# Designing a nanobody against an XRE family regulator

The target is an XRE family transcriptional regulator from Pseudonocardiaceae, possibly just one domain of it.

Target sequence: MPEPIFEAAAILGARIRARRQELKLSQEQLDGRTGVHWSYLGQVERGLRNPSLRNLLRLADGLEIDLAELVRELPAPPADEGENGPERRPRRV

Starting nanobody, numbered sequentially along its chain: DVQLQASGGGSVQAGGSLRLSCVASQNDIFKFVGGWYRQVPGSQRERVALIVNGILYYAGSVEGRFTISRDNAKNSIYLQMNNLKPEDSAVYYCRANGLSSYWGQGTQVTVSS

This is the structural model for those sequences.
Amino acid sequence: MPEPIFEAAAILGARIRARRQELKLSQEQLDGRTGVHWSYLGQVERGLRNPSLRNLLRLADGLEIDLAELVRELPAPPADEGENGPERRPRRV
Amino acid sequence: DVQLQASGGGSVQAGGSLRLSCVASQNDIFKFVGGWYRQVPGSQRERVALIVNGILYYAGSVEGRFTISRDNAKNSIYLQMNNLKPEDSAVYYCRANGLSSYWGQGTQVTVSS
């Protein structure tokens, strides 16, 4: 089972899923409202994706809430992760 | 209207333990996200411990000392607080689903040195 990419993504995804189920919508029905593909939505709900502002606005609209309700009080991502991107950097001599 | 009731606070000496409980008035309130926050007067409320889709998240200051758990049959979440420090003194709040309408009433924890 893959882990969420970071804590805020997990929380955001759980909020989206909770609201979708409150509205009694399937992922496919929310796709129909928003144009956000249901398989991508499933990954967002599990915290596996970092959705764009565009996708967040589409989702908030289809979920009938202000985007602020989805993102309120999300934690900042860890500042130190990925700072050392030596994998992007060729080996040194 | 969903109501959350936090309880189990109290006074304890440093090094002691407390167990907080939060019970919800409706089923499945903690299904996707539930957690504990704390606030010292004059400061912003800070995240302490969360369960998000079954994954546990802890603030660094409490990791290894605090344990969050959930009992779906009782519509409850718990916070076991061990090795308490004076800096853990705060009003503790529980929250469900991450939306503002699910804040619980707080319970005071006071740790004396």

Every structure here is predicted, and every verdict on binding is computed from those structures rather than measured.

## CDR2 and CDR1 along the target helix

Does the N53Q variant hold onto the target as well as the starting design? Yes, and even better, the prediction says. In CDR2, N53 only grazes the target's A14, R17 and E45. Q53 packs against A14 and hydrogen bonds to R17 and the E45 backbone, probably because its extra methylene brings the amide within reach. The binder's L99 also gains contact with target E69 and L70. This variant becomes the incumbent, the best design so far.

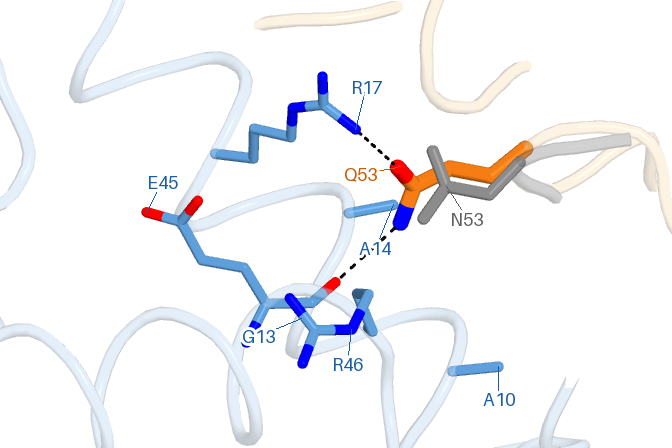
N53Q near target A14, R17 and E45, with the old side chain gray, the new one orange and target residues blue. Only one of the repeated predictions is pictured each time, with dashes for its possible hydrogen bonds; only those that persist from model to model count as bonds in the text.

Does V52M weaken or strengthen the predicted association? It weakens it severely. V52 in CDR2 rests on the target's A10 and I11, whereas the methionine variant finds no reliable pose. A longer side chain may not fit so close to the helix.

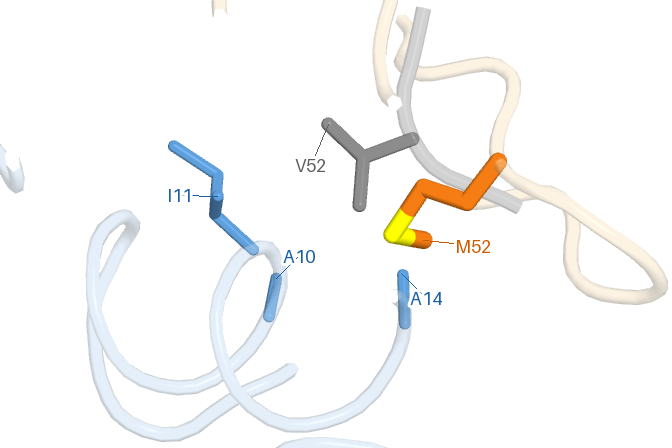
V52M beside target A10, I11 and A14.

What does F32Y do to the modelled interaction? Nothing notable, so the incumbent stays. Either ring at this CDR1 position lies against target R17, A18 and Q21, and the added hydroxyl finds no new partner.

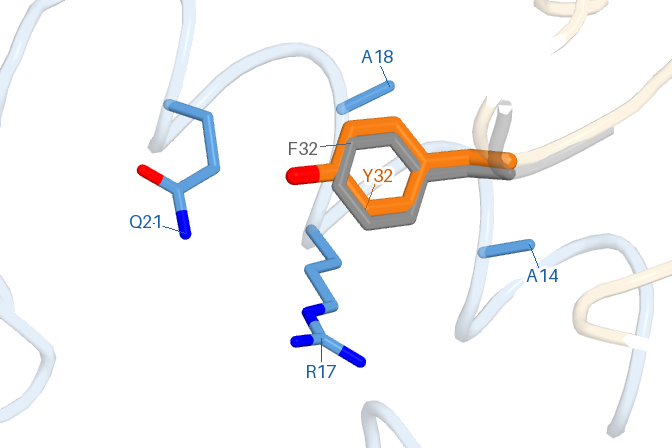
F32Y beside target R17, A18 and Q21.

## Across the three loops

With L50I and L99R, does the binder hold on as well as the incumbent? No, it is predicted to hold less well. In CDR2, I50 keeps leucine's contact with target I11 and adds E7. In CDR3, R99 trades packing against target R15, I65, E69 and L70 for a salt bridge to E22. This variant alone cannot tell us which mutation costs more.

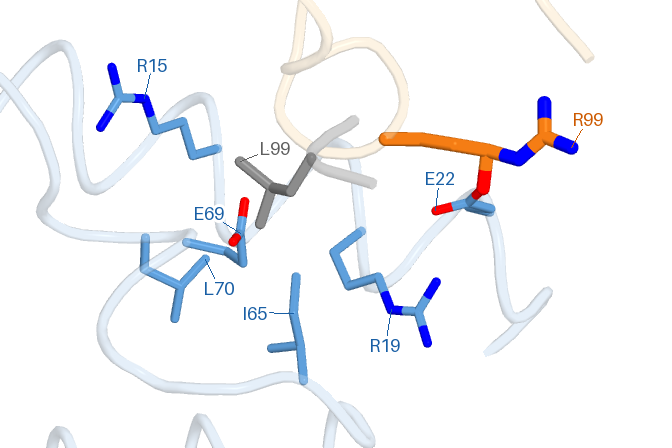
L99R among target R15, R19, E22, I65, E69 and L70.

Do F32W and V33K together weaken or strengthen the association? They weaken it greatly in the model, leaving no dependable pose. In the incumbent's CDR1, F32 covers target R17, A18 and Q21, and V33 touches A14. The larger ring might crowd the helix, or the lysine might bury a charge near target R15.

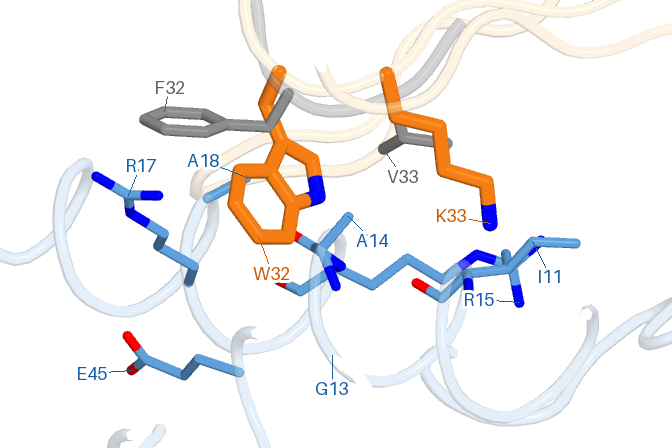
F32W and V33K laid onto the earlier design's pose, near target A14, R15, R17 and A18.

What do L50R and Y57H do to the predicted interaction? They loosen it drastically, and the binder's placement becomes uncertain. In CDR2, L50 normally meets target I11, while Y57 covers E7 and A10. A charge against nonpolar I11 and a smaller, more polar ring could each contribute.

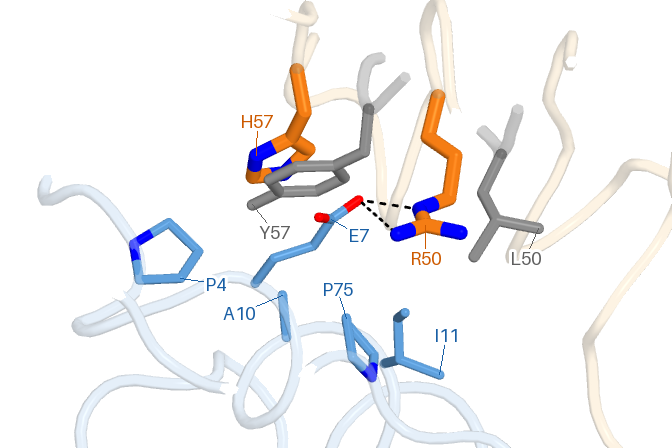
L50R and Y57H near target E7, A10 and I11.

## CDR3 and the region around target E22

Does the Y102H variant still hold onto the target? Yes, about as well as the incumbent by prediction. Y102 in CDR3 hydrogen bonds to target E22, while histidine makes no lasting contact. The binder's W103 also leaves target E73, apparently at little cost.

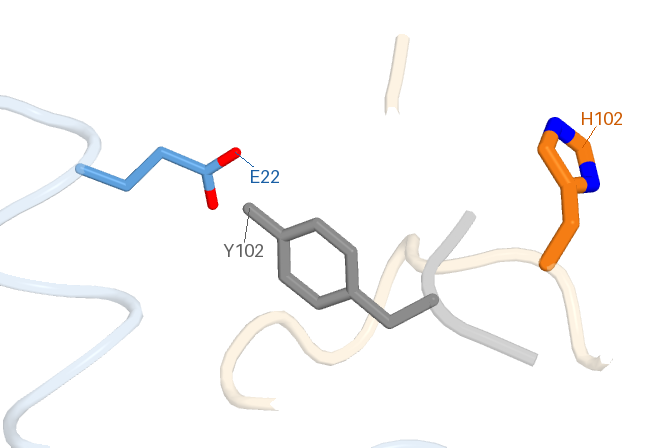
Y102H with target E22.

Does Y102S weaken or strengthen the computed association? It does neither. Serine also gives up the bond to target E22, which suggests that neither this bond nor a ring at 102 matters much.

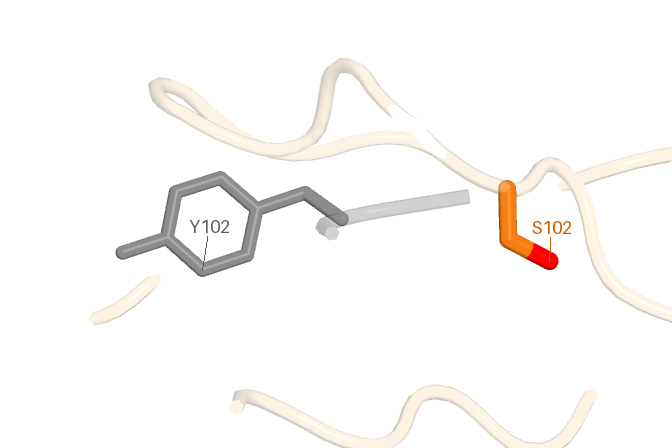
Y102S, with the old binder laid onto the new pose and no target residue close enough to draw.

What does L99R do on its own? The predicted interaction holds about level. Leucine's packing gives way to a salt bridge with target E22, perhaps offset by the like charge of nearby R19, and the binder's V33 gains contact with target R15. This points to L50I, alone or in combination, as the earlier pair's problem.

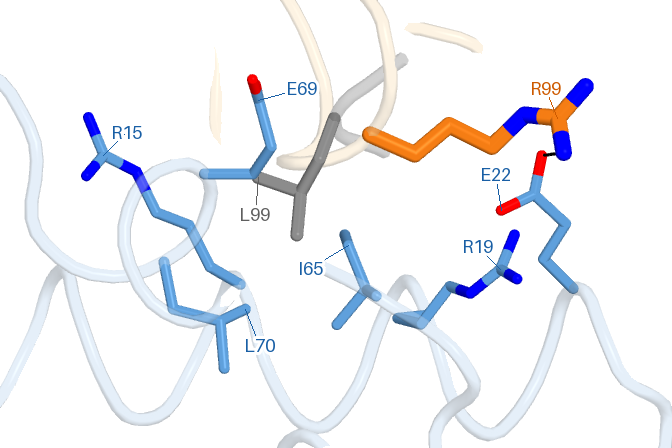
L99R near target R15, R19 and E22.

Does the L99Y variant hold on as well as the incumbent? Yes, about equally in the model. Tyrosine keeps target R15 and I65, swaps E69 and L70 for A18, R19 and E22, and hydrogen bonds to E22. The binder's G98 backbone also bonds to target R15, while its W103 loses target E73. Position 99 seems tolerant, and the incumbent keeps its leucine.

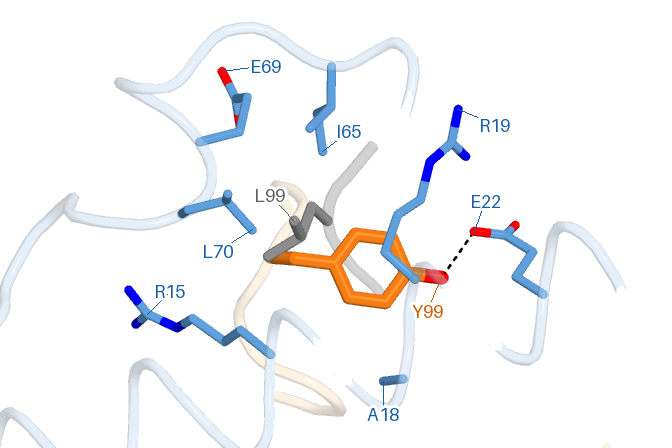
L99Y among target R15, A18, R19, E22 and I65.

## The target's arginines and the helix face

Do I55A and N97D weaken or strengthen the association? They are predicted to strengthen it, and both pass into the new incumbent. A55 in CDR2 touches target P4, as isoleucine did. In CDR3, N97 rested on target A18, whereas D97 forms salt bridges with R15 and R72. Elsewhere, the binder's K31 gains a hydrogen bond to target Q21, its L99 shifts toward target E22, and its V33 and L50 lose their packing. An acid between two arginines is an appealing explanation, but neither mutation is tested alone.

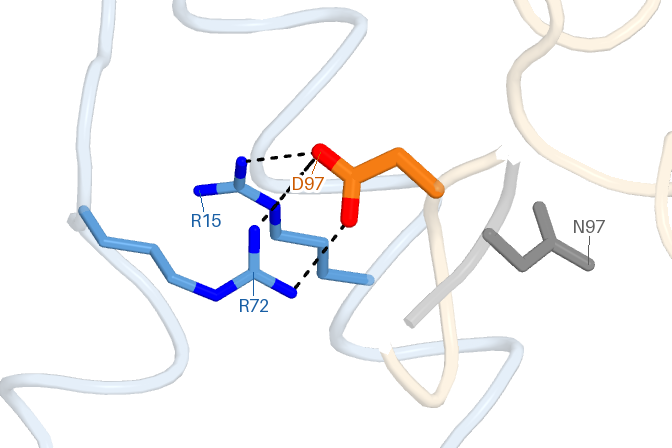
N97D with target R15 and R72, the old binder laid onto the new pose.

What does reverting with Q53N do to the modelled interaction? It loosens it. Asparagine touches target R17 but loses glutamine's hydrogen bonds to R17 and E45 and its packing on A14. The binder's K31 also loses its bond to target Q21. Again, reach appears to matter at 53.

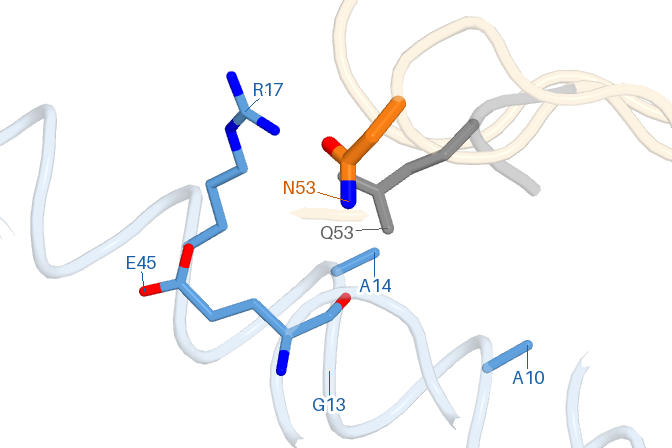
Q53N near target A14, R17 and E45.

With K31L and F32L, does the binder hold on as well as before? No, its predicted grip is far weaker. In CDR1, L31 cannot make lysine's hydrogen bond to target Q21. L32 reaches only target A18, where the flat phenylalanine ring also spanned R17 and Q21. Either loss could matter.

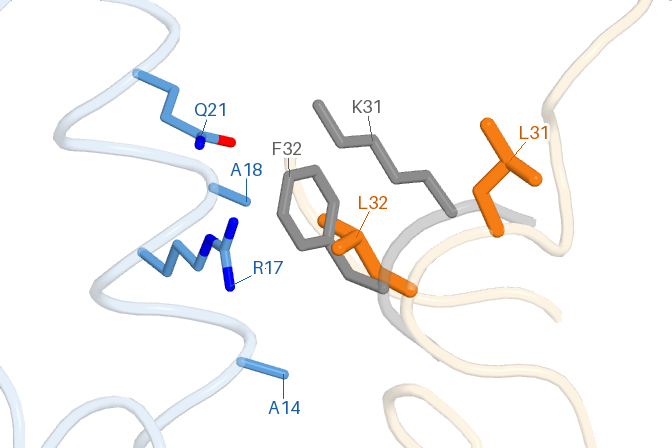
K31L and F32L near target R17, A18 and Q21.

Does Y57K weaken or strengthen the computed association? It weakens it. Tyrosine lies across target E7 and A10, while lysine merely brushes E3 and P4. The binder also loses its V52 contact with target I11 and its R95 salt bridge to target E73. Despite the glutamates nearby, a broad ring seems more useful than a positive charge.

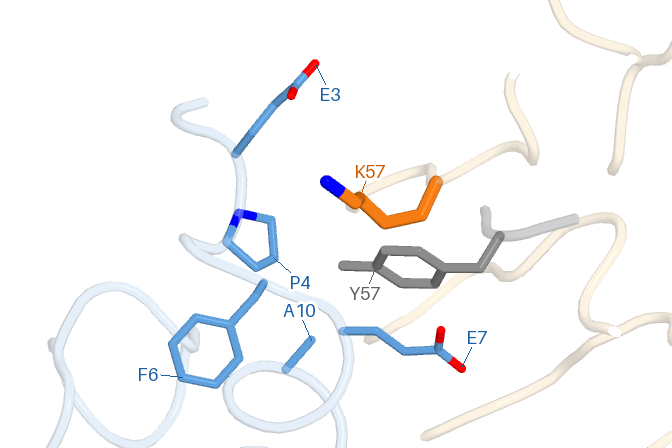
Y57K near target E3, P4, E7 and A10.

What does V33I do to the predicted interaction? It tightens it, making this variant the incumbent. V33 in CDR1 now scarcely reaches target A14, but isoleucine packs against both I11 and A14, and the binder's L50 regains target I11. One extra carbon plausibly fills a gap in this nonpolar patch.

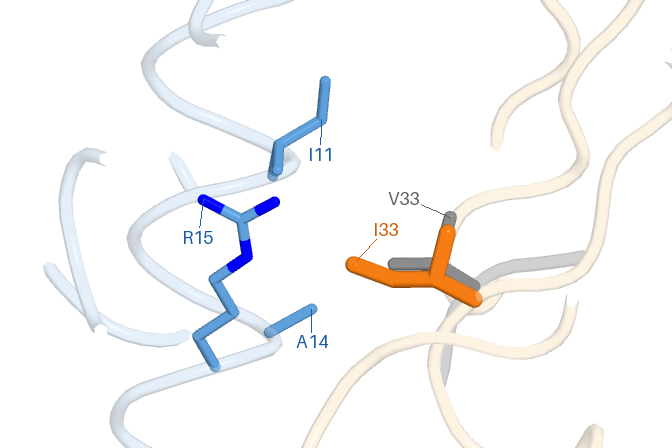
V33I beside target I11, A14 and R15.

With F32W and G98Q, does the binder still hold on as well? No, less well by prediction. W32 keeps target R17 and A18 but loses Q21, as does the binder's K31. In CDR3, Q98 only skims target R15 and A18, much as glycine did. A new bond from the binder's D97 backbone to target R15 apparently does not compensate, and the blame cannot be assigned to either mutation.

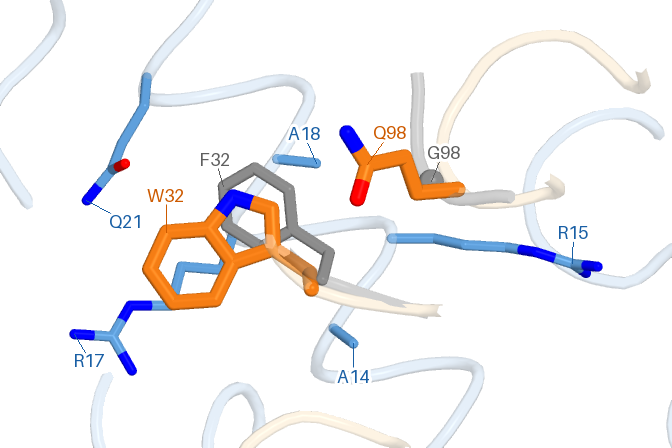
F32W and G98Q near target R15, R17, A18 and Q21.

Do D97A and L99H weaken or strengthen the modelled association? They weaken it sharply. A97 loses the salt bridges to target R15 and R72. H99 keeps leucine's contact with target R19, adds I65 and hydrogen bonds to E22. The binder also loses contacts at K31, I33 and A55. Since position 99 tolerated other substitutions, the missing acid is the likelier cause, though it is not isolated.

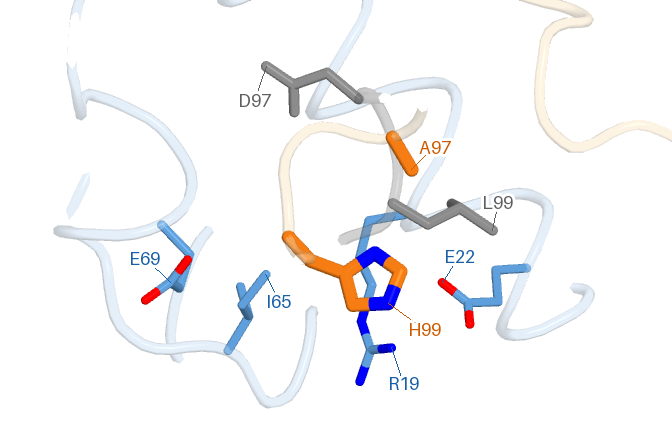
L99H and D97A near target R19, E22, I65 and E69, with the old binder laid onto the new pose.

## What this target wants

The best design carries V33I, N53Q, I55A and N97D. It has a confidently modelled interface and is predicted to bind far better than the start.

Its sequence: DVQLQASGGGSVQAGGSLRLSCVASQNDIFKFIGGWYRQVPGSQRERVALIVQGALYYAGSVEGRFTISRDNAKNSIYLQMNNLKPEDSAVYYCRADGLSSYWGQGTQVTVSS

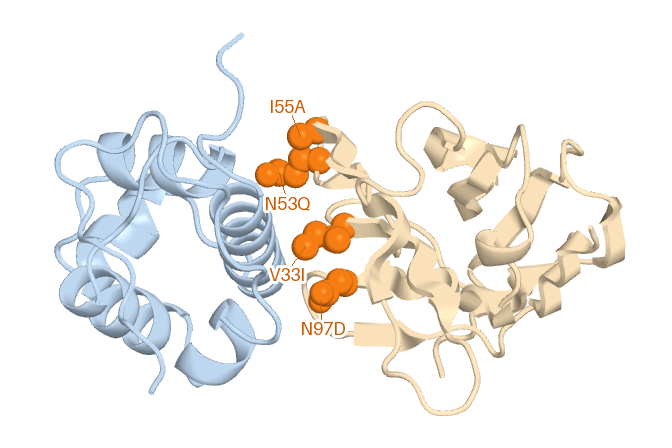
The final complex, target pale blue and binder pale orange, with side chains that differ from the start as orange spheres.

The predictions favor snug nonpolar side chains over the target's A10, I11 and A14, supplied by the binder's I33, L50 and V52. Rings suit either end of that patch: phenylalanine or tyrosine at 32 over target R17, A18 and Q21, and Y57 over target E7 and A10.

Among polar contacts, they favor glutamine at 53, long enough to reach target R17 and the E45 backbone, and probably an acid at 97 for target R15 and R72. The binder's K31, framework R47 and CDR3 R95 pair with target Q21, E7 and E73 respectively, though none is tested alone.

Positions 99 and 102 look flexible, and bonds to target E22 bring no clear gain. The models argue against methionine at 52, asparagine at 53 and lysine at 57. With less certainty, because these changes come in pairs, they also disfavor a positive charge at 33, replacing L50, and tryptophan or leucine at 32.